# An antibody Fv against a bacterial zinc-binding protein

An arginine in a loop of the target, a bacterial zinc-binding domain-containing protein, meets both the heavy chain (HC) and the light chain (LC) of the starting antibody. Every structure and outcome here is a prediction, with no binding measurements behind it.

Target: MAIYRDGLKIPTQIWEAAAMHQVVMVACNATGCRNRAVFDPHGLWGVFWKRGWDDSFGAAARRFYCRPCSSAAQRRVKRASMTALPVAAPVTHRLPAPDERAWKRFLERHRG

Starting Fv: VH: QVHLQQSGAELLRPGTSVKMSCKASGYAFTAYDIGWTKQRPGHGLEWIGDILPVLGKANYNEKFKGKATLTADKSSSTAYMQFSSLTSEDSAIYYCARGRLTDGYWGGYGYWGQGTSVTVSS VL: DIILTQDELSNPVTSGESVSISCRSSKSLVDYDGNTVLNWFLQRPGQSPQLLIYLASKRFSGVSDRFSGSGSGTDFTLEISRVKAEDVGVYYCQQDNPSSVTFGGGTKLEIK

A model of the two together, with the target as the first chain:
């Protein structure tokens, strides 16, 4: 599921971002909208795993709507994209820590 | 040590275009937007727009739509602003600044370039 | 469009005194997460602006505790205690929302 560019692994799923210690940005791509949020990937993984949701960035992004755009349009506006960022980027949205045992078991299964 | 180094002063004729640069260092360039402001002599600060390099997404103050074009080159960690159809009203100092990742997060425009002086004369 | 209005100071300030600078917004600056996104900048003569206060009341890294911000909604104040020669310049308030960034007109501080 990860892709490689110039020999570098690029995460395409939330669990891959968490394993690589990269924060996840969810950004609204509606014209003229600057709204976005940065999540800790482990907490975000925990939410998706607990609910059984597909954690690929494309599928995961469709779970988000933009509150400012939705208020302006008086309907849900779902134009989010999801991208991994360097760990140095600040987290702006915090979620509860995941079940540590579930995360470690998941990671062990997916690394061999 | 976040640093934003802007290109040098420009002297230009009316009706021409200018492209100025803002080279970033000391942080993850793709993770933060770069905002651009205009300051005419004796005037306050006016927001032109910003660009988020990871997405290449630019947003503009309506006043500058069609006038300004914002781009970013991730490989060189450099943001660019091009102004078209220059008039004397465009004579100003132009600043770039590292912005924020999302609404409501701390830091705002915490780091600014030194400014690029643009003079438009006949 | 959001309009930020800053009043002029009527007289130069005596070194060592305290001064208050006001900023009024045409609309509430509280975002959908409950944050009040109002920032304060100082531009000293011949220099780039520098951030002093963000989120209405939080001091940016390295900013003296002589600077404090307060207010919410539409009315904001920057307080400067024990004014020094290095505080001379123009003070700008600024809002940042999903659609635009707006600066106030500036308030010039002079010391007699």
């Amino acid at each position: 599921m990860a892709i490689y560019r110039d020999g570098l692994k690029i995460p395409t799923q939330i669990w891959e971002a968490a394993a690589m210690h990269q924060v996840v940005m969810v950004a609204c791509n509606a014209t003229g909208c600057r709204n976005r949020a940065v999540f800790d990937p482990h907490g975000l993984w925990g939410v998706f795993w607990k609910r059984g949701w597909d954690d690929s960035f494309g599928a995961a992004a469709r779970r988000f709507y933009c509150r400012p755009c939705s208020s302006a349009a008086q309907r849900r506006v779902k134009r989010a994209s999801m991208t991994a960022l360097p760990v140095a980027a600040p987290v702006t949205h915090r979620l509860p820590a995941p079940d540590e045992r579930a995360w470690k078991r998941f990671l062990e299964r997916h690394r061999g | 040590q976040v640093h934003l180094q802007q290109s040098g002063a420009e002297l230009l004729r009316p009706g021409t275009s200018v492209k100025m640069s803002c080279k970033a260092s000391g942080y993850a360039f793709t993770a933060y937007d770069i905002g651009w402001t205009k300051q005419r002599p004796g005037h306050g600060l006016e927001w032109i727009g910003d660009i988020l390099p990871v997405l290449g997404k630019a947003n503009y103050n309506e006043k500058f739509k069609g006038k300004a074009t914002l781009t970013a080159d991730k490989s060189s960690s450099t943001a660019y602003m091009q102004f078209s159809s220059l008039t004397s009203e465009d004579s100003a100092i132009y600043y770039c600044a590292r912005g924020r990742l999302t609404d409501g997060y701390w830091g705002g425009y915490g780091y600014w370039g030194q400014g690029t002086s643009v003079t438009v004369s006949s | 469009d959001i309009i930020l209005t800053q009043d002029e100071l009527s007289n130069p300030v005596t070194s060592g005194e305290s001064v208050s600078i006001s900023c009024r917004s045409s609309k509430s600056l509280v975002d959908y997460d409950g944050n009040t996104v109002l920032n304060w900048f100082l531009q000293r003569p011949g220099q780039s602006p520098q951030l002093l206060i963000y989120l209405a009341s939080k001091r940016f890294s390295g900013v003296s505790d002589r600077f404090s911000g307060s207010g919410s909604g539409t009315d904001f104040t920057l307080e400067i205690s024990r004014v020094k020669a290095e505080d001379v310049g123009v003070y700008y308030c600024q809002q940042d929302n999903p659609s635009s960034v707006t600066f106030g007109g500036g308030t010039k501080l002079e010391i007699k």

Numbering runs sequentially along each chain. The loop arginine is target Arg34, which forms salt bridges with HC Asp50 and LC Asp96. Nearby, target Arg36 pairs with HC Asp33, and target Arg67 with LC Asp33. Each design is compared with the parent, the best design so far.

## 1. HC D33Q, HC T102N and LC N97S

Predicted affinity falls sharply. No reliable binding pose emerges, so the new contacts are unknown. In the parent, HC Thr102 has no stable contact and LC Asn97 bonds to target Arg34 through its backbone. Neutralizing HC Asp33, the partner of target Arg36, is a plausible cause, but is not tested alone.

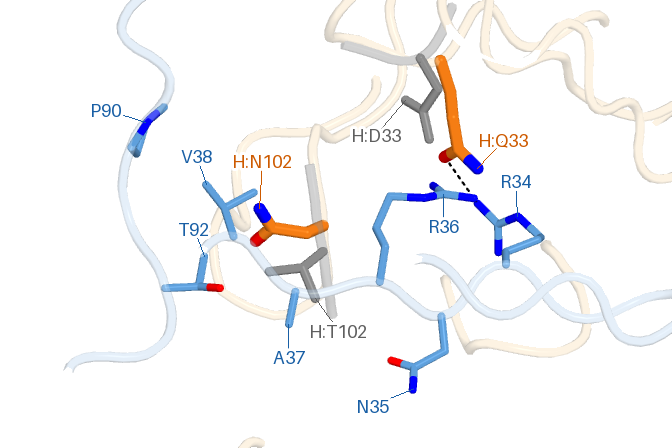
HC T102N and D33Q near target Arg34, Arg36 and Val38, with old side chains gray, new ones orange and target residues blue. The close-ups each come from a single predicted structure, whose polar contacts are dashed; some don't hold up in repeat predictions, and the text doesn't count them.

## 2. HC D50R

This mutation is predicted to impair binding severely. Again the pose is uncertain. Arginine replaces a CDR-H2 salt-bridge partner of target Arg34 with a longer side chain of the same charge as Arg34, probably turning attraction into repulsion.

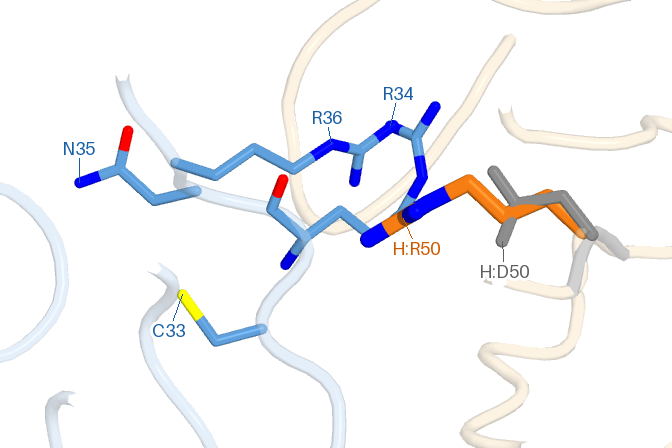
HC D50R, laid onto the parent's pose, near target Arg34 and Arg36.

## 3. HC L101R

The predicted effect is strongly negative. Leu101 in CDR-H3 rests against target Val38, whereas the arginine variant finds no dependable pose. A positive charge may be unwelcome on a nonpolar patch so near target Arg36.

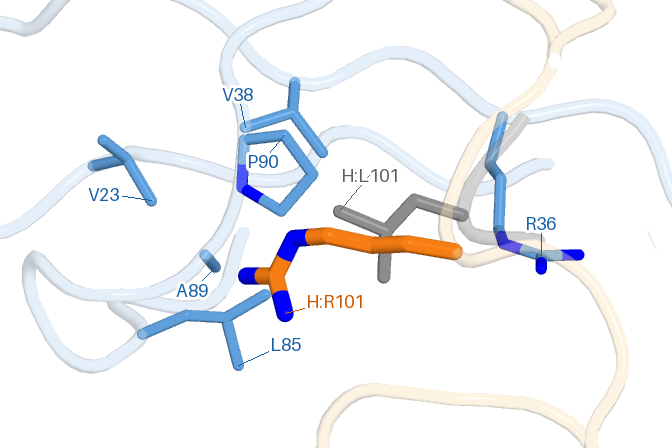
HC L101R near target Arg36, Val38 and Pro90.

## 4. HC K57R, HC L101E and LC S100T

Together these are predicted to be harmless but no improvement, so the parent stays. HC Lys57 hydrogen-bonds to the backbone of target Ala30 and Cys33; arginine bonds to the Cys28 backbone and Asn29 instead. LC Thr100 keeps the backbone bond to target Arg34. HC Glu101 loses the Val38 contact, which suggests that design 3 suffers from more than the loss of leucine.

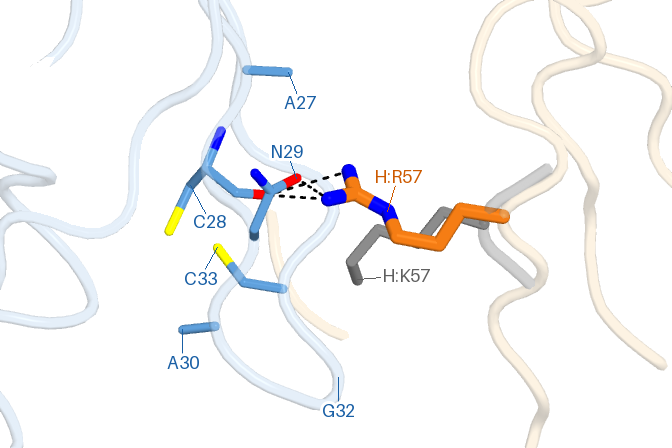
HC K57R beside the target stretch from Ala27 to Cys33.

## 5. HC D103P, LC Y32H and LC P98A

This design is a better predicted binder and becomes the parent. HC Asp103 has no stable contact, while proline lies against target Asn35 and Arg36. LC His32 keeps tyrosine's contacts with target Arg67 and Pro68 and stays beside Ser71. LC Ala98 retains the backbone-to-backbone bond with target Arg34 but gives up Asn35. Proline's added contact may help, though the mutations cannot be credited separately.

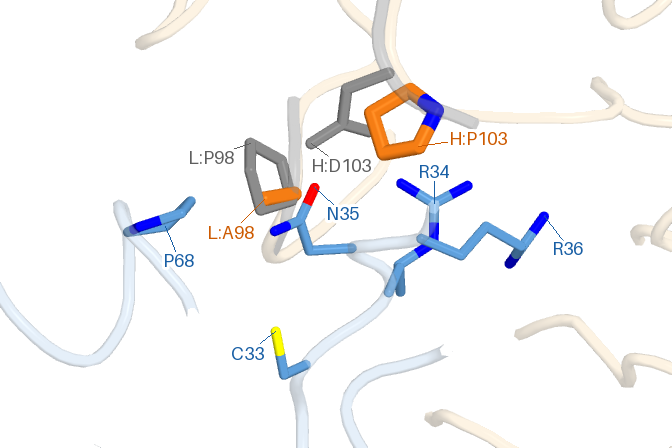
LC P98A and HC D103P near target Arg34, Asn35, Arg36 and Pro68.

## 6. HC Y32H, LC D96H and LC N97D

Predicted affinity falls. LC His96 only grazes target Arg34, where aspartate forms a salt bridge, and that loss is the likeliest cause. LC Asp97 keeps the backbone bond to Arg34 but does not take over the bridge. HC His32 loses tyrosine's faint contact with target Pro90.

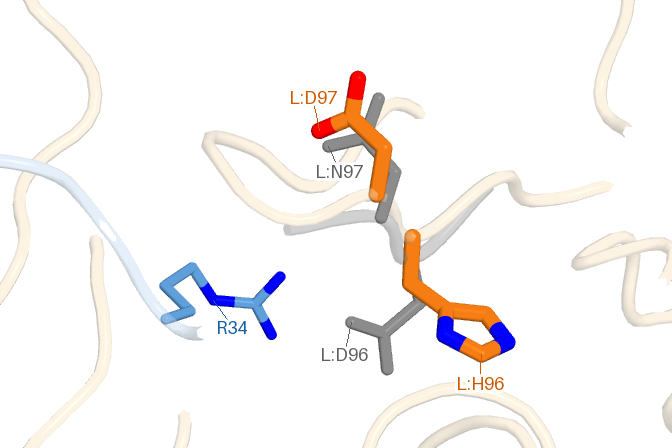
LC N97D and D96H beside target Arg34.

## 7. LC D33Y

The mutation is predicted to improve binding and is carried forward. This CDR-L1 position gives up its salt bridge with target Arg67. In exchange, tyrosine lies against target Asn35, Arg67 and Pro68 and hydrogen-bonds to Asn35. A broad ring with a polar tip appears to be worth more here than a charge pair.

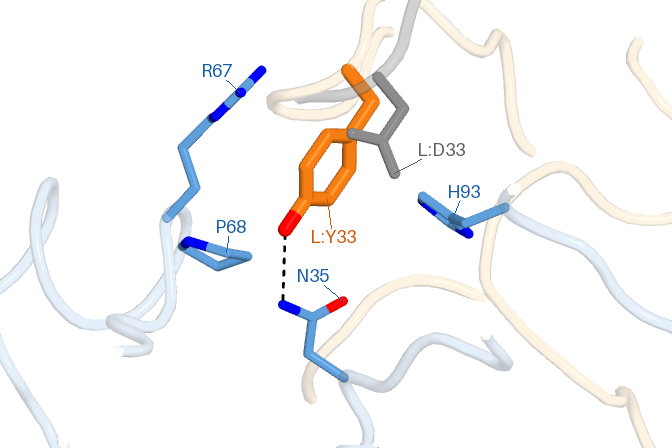
LC D33Y with target Asn35, Arg67, Pro68 and His93.

## 8. HC T30I

Predicted affinity is essentially unchanged, and the mutation is not kept. Threonine in CDR-H1 brushes target Leu85 and Pro86, while isoleucine settles against Pro86 and Val87. However, HC Ala31 loses target Leu85, and HC Ala28 trades Ala88 and Ala89 for Val87, so gains and losses may cancel.

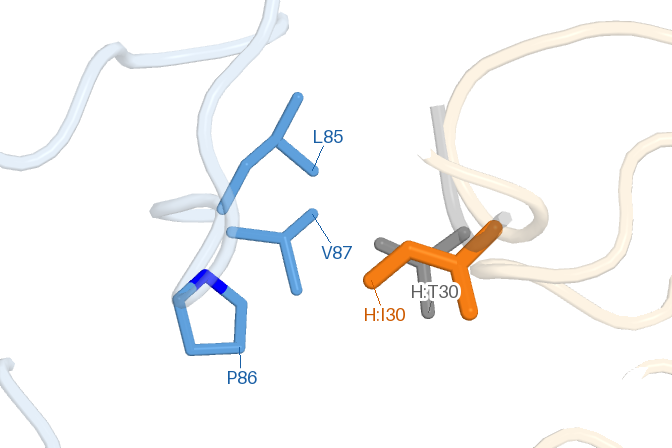
HC T30I beside target Leu85, Pro86 and Val87.

## 9. HC D50E, HC V54D and LC H32V

The result is a much poorer predicted binder. HC Glu50 still bridges to target Arg34, though its extra length may strain the fit. HC Asp54 hydrogen-bonds to target Thr83 but loses valine's Leu85 contact and puts a charge against nonpolar Met25. LC Val32 keeps target Arg67 and Pro68 but loses histidine's hydrogen bond to Ser71. Any of these could contribute.

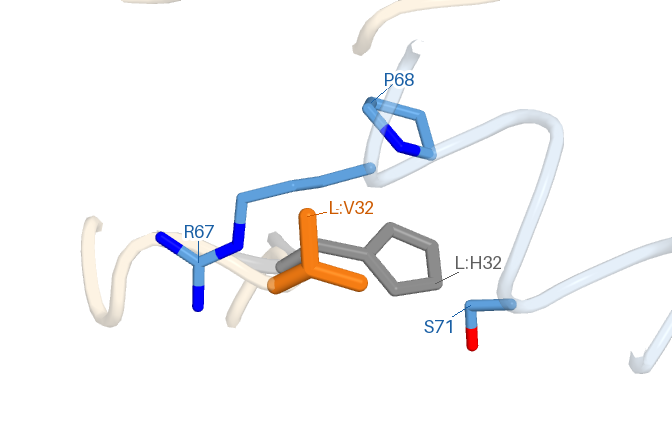
LC H32V with target Arg67, Pro68 and Ser71.

## 10. HC K57I, HC L101I and LC S100Y

This combination is predicted to be harmful. HC Ile57 cannot make lysine's hydrogen bonds to the target backbone. HC Ile101 keeps target Val38 and Pro90 but loses Thr92 and a backbone bond to Arg36. LC Tyr100 loses the backbone bond to target Arg34. Design 4 preserves hydrogen bonding at HC 57 and LC 100, which may explain the difference.

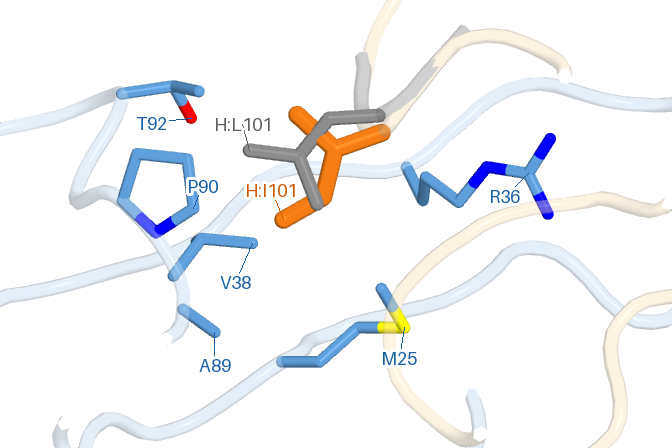
HC L101I near target Arg36, Val38, Pro90 and Thr92.

## 11. HC Y105F

The predicted effect is neutral, leaving the parent in place. Both CDR-H3 rings lie against target Pro90 and Thr92, so the hydroxyl seems dispensable.

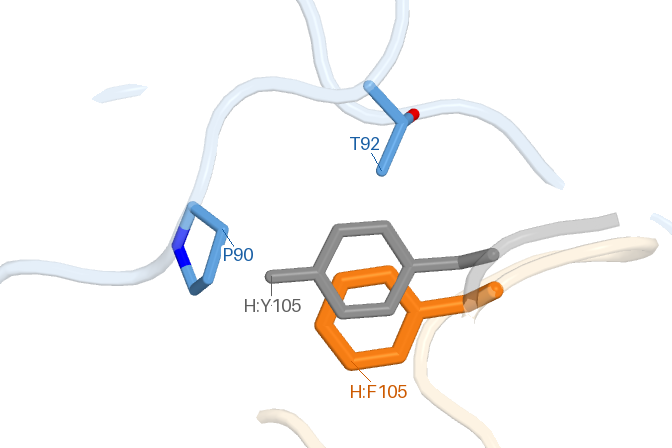
HC Y105F with target Pro90 and Thr92.

## 12. HC D33E

This substitution is predicted to impair binding. Glutamate keeps the salt bridge with target Arg36 and adds one with Arg34, so the contacts do not explain the decline. The longer side chain may fit less comfortably between the arginines.

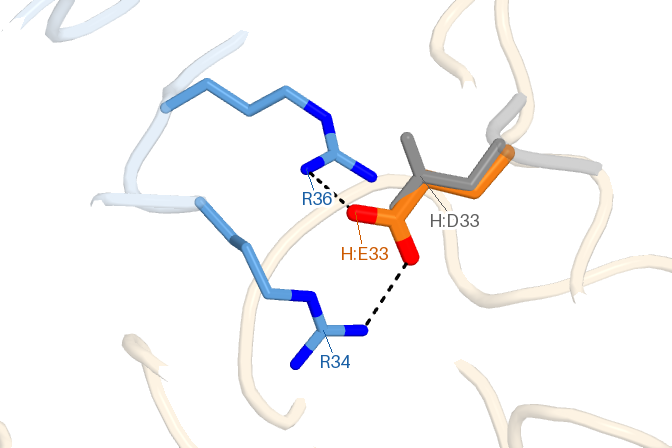
HC D33E with target Arg34 and Arg36.

## 13. HC Y32N

The predicted effect is negative. Asparagine loses tyrosine's light contact with target Pro90, and neighboring HC Ala28 and Ala31 lose target Ala88, Ala89 and Leu85. The large ring may help hold CDR-H1 against this nonpolar stretch.

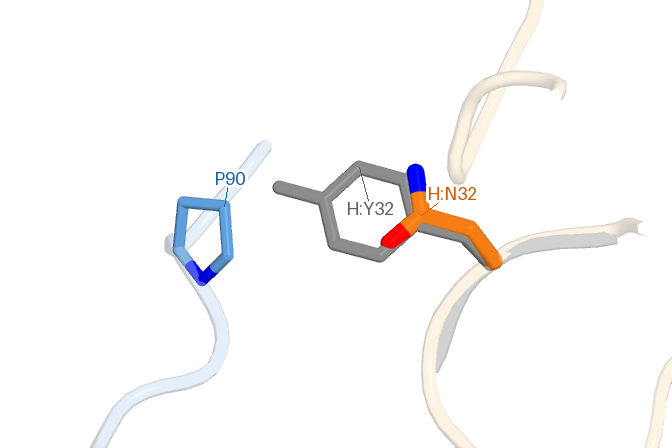
HC Y32N near target Pro90.

## 14. HC R100M

Predicted affinity rises, making this the new parent. HC Arg100 hydrogen-bonds to target Arg34 and Arg36, but also holds a positive charge close to both. Methionine makes no stable contact, so relief of repulsion probably outweighs the lost bonds. Elsewhere, HC Trp47 gains contact with target Arg34, and HC Gly104 forms a backbone bond with target Thr92.

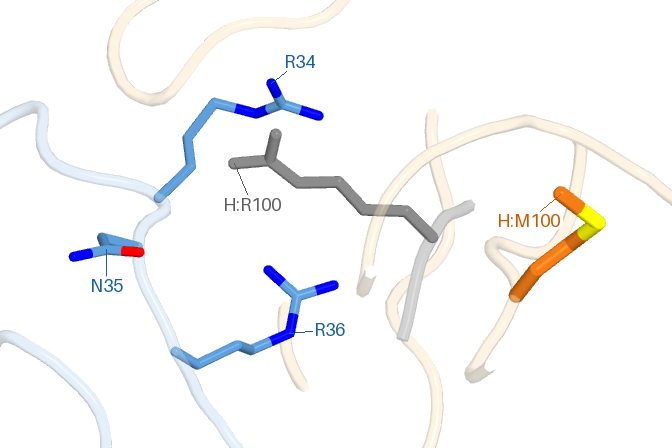
HC R100M near target Arg34, Asn35 and Arg36.

## 15. HC Y32F, HC T102H and LC S99H

Predicted affinity holds level, and none of these is kept. HC Phe32 preserves the contact with target Pro90, consistent with the ring being what matters. HC His102, like threonine, only skims target Val91 and Thr92. LC His99 reaches target Cys33, Pro68 and Cys69, beyond serine's faint contacts with Gly32 and Arg34, without evident benefit.

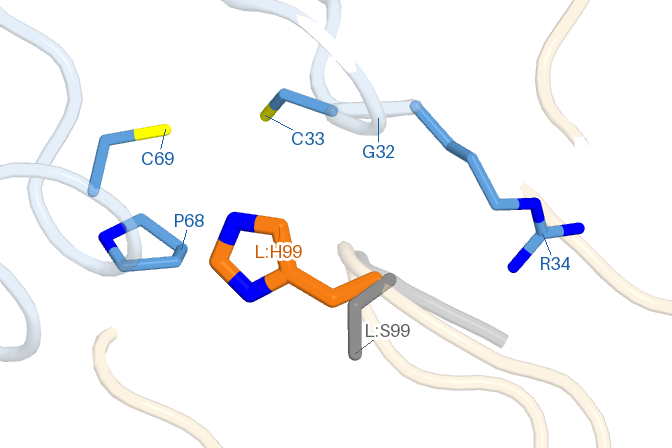
LC S99H near target Cys33, Arg34, Pro68 and Cys69.

## 16. LC S99N

The mutation is predicted to be harmless, and the parent stands. Asparagine in CDR-L3 hydrogen-bonds to the backbone of target Gly32, which serine only brushes. The new bond may merely replace one with water.

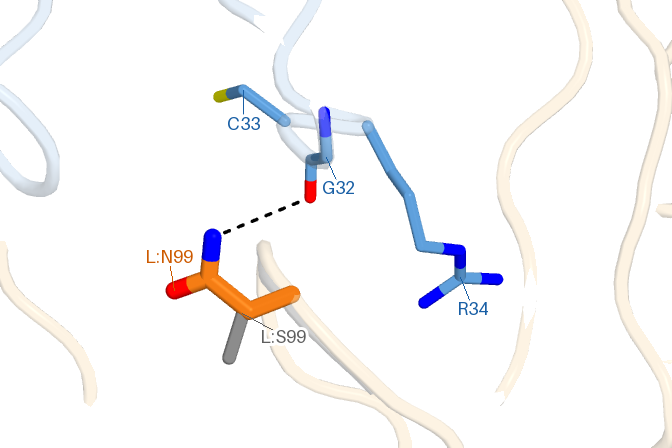
LC S99N beside target Gly32, Cys33 and Arg34.

## The final design

Design 14 is the best overall, a far better predicted binder than the start, with a confidently modelled interface. It carries HC R100M and D103P, and LC Y32H, D33Y and P98A.

Final Fv: VH: QVHLQQSGAELLRPGTSVKMSCKASGYAFTAYDIGWTKQRPGHGLEWIGDILPVLGKANYNEKFKGKATLTADKSSSTAYMQFSSLTSEDSAIYYCARGMLTPGYWGGYGYWGQGTSVTVSS VL: DIILTQDELSNPVTSGESVSISCRSSKSLVDHYGNTVLNWFLQRPGQSPQLLIYLASKRFSGVSDRFSGSGSGTDFTLEISRVKAEDVGVYYCQQDNASSVTFGGGTKLEIK

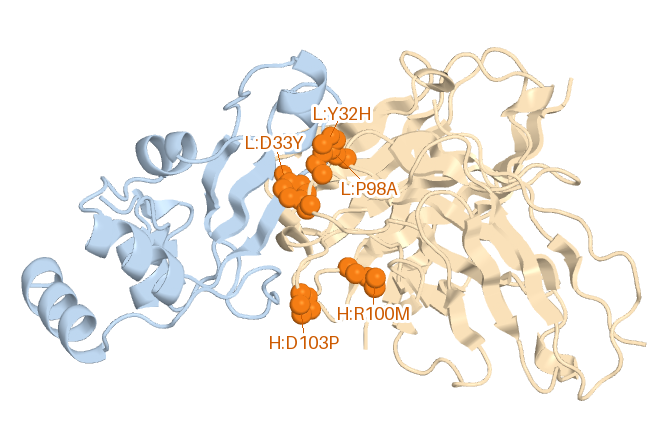
The whole final complex, with the target pale blue, the binder pale orange and side chains that differ from the start as orange spheres.

## What the target wants

The predictions favor aspartates facing the target's central arginines: HC Asp50 and LC Asp96 for Arg34, and HC Asp33 for Arg36. HC Trp47 and Trp106 lie against Arg34, and the backbone of LC Asn97 and Ala98 hydrogen-bonds to it.

Around that core, they favor a large ring at HC 32 for target Pro90, and tyrosine at LC 33 for target Asn35, Arg67 and Pro68. Evidence from combined mutations also supports proline at HC 103, a hydrogen-bonding ring at LC 32, a long hydrogen-bond donor at HC 57, a nonpolar residue at HC 54 and a small one at LC 100.

Above all, they argue against positive charge near target Arg34 and Arg36, as at HC 50, 100 and 101, and against neutralizing or lengthening the central aspartates. Extra contacts at HC 30 or LC 99 bring no predicted gain.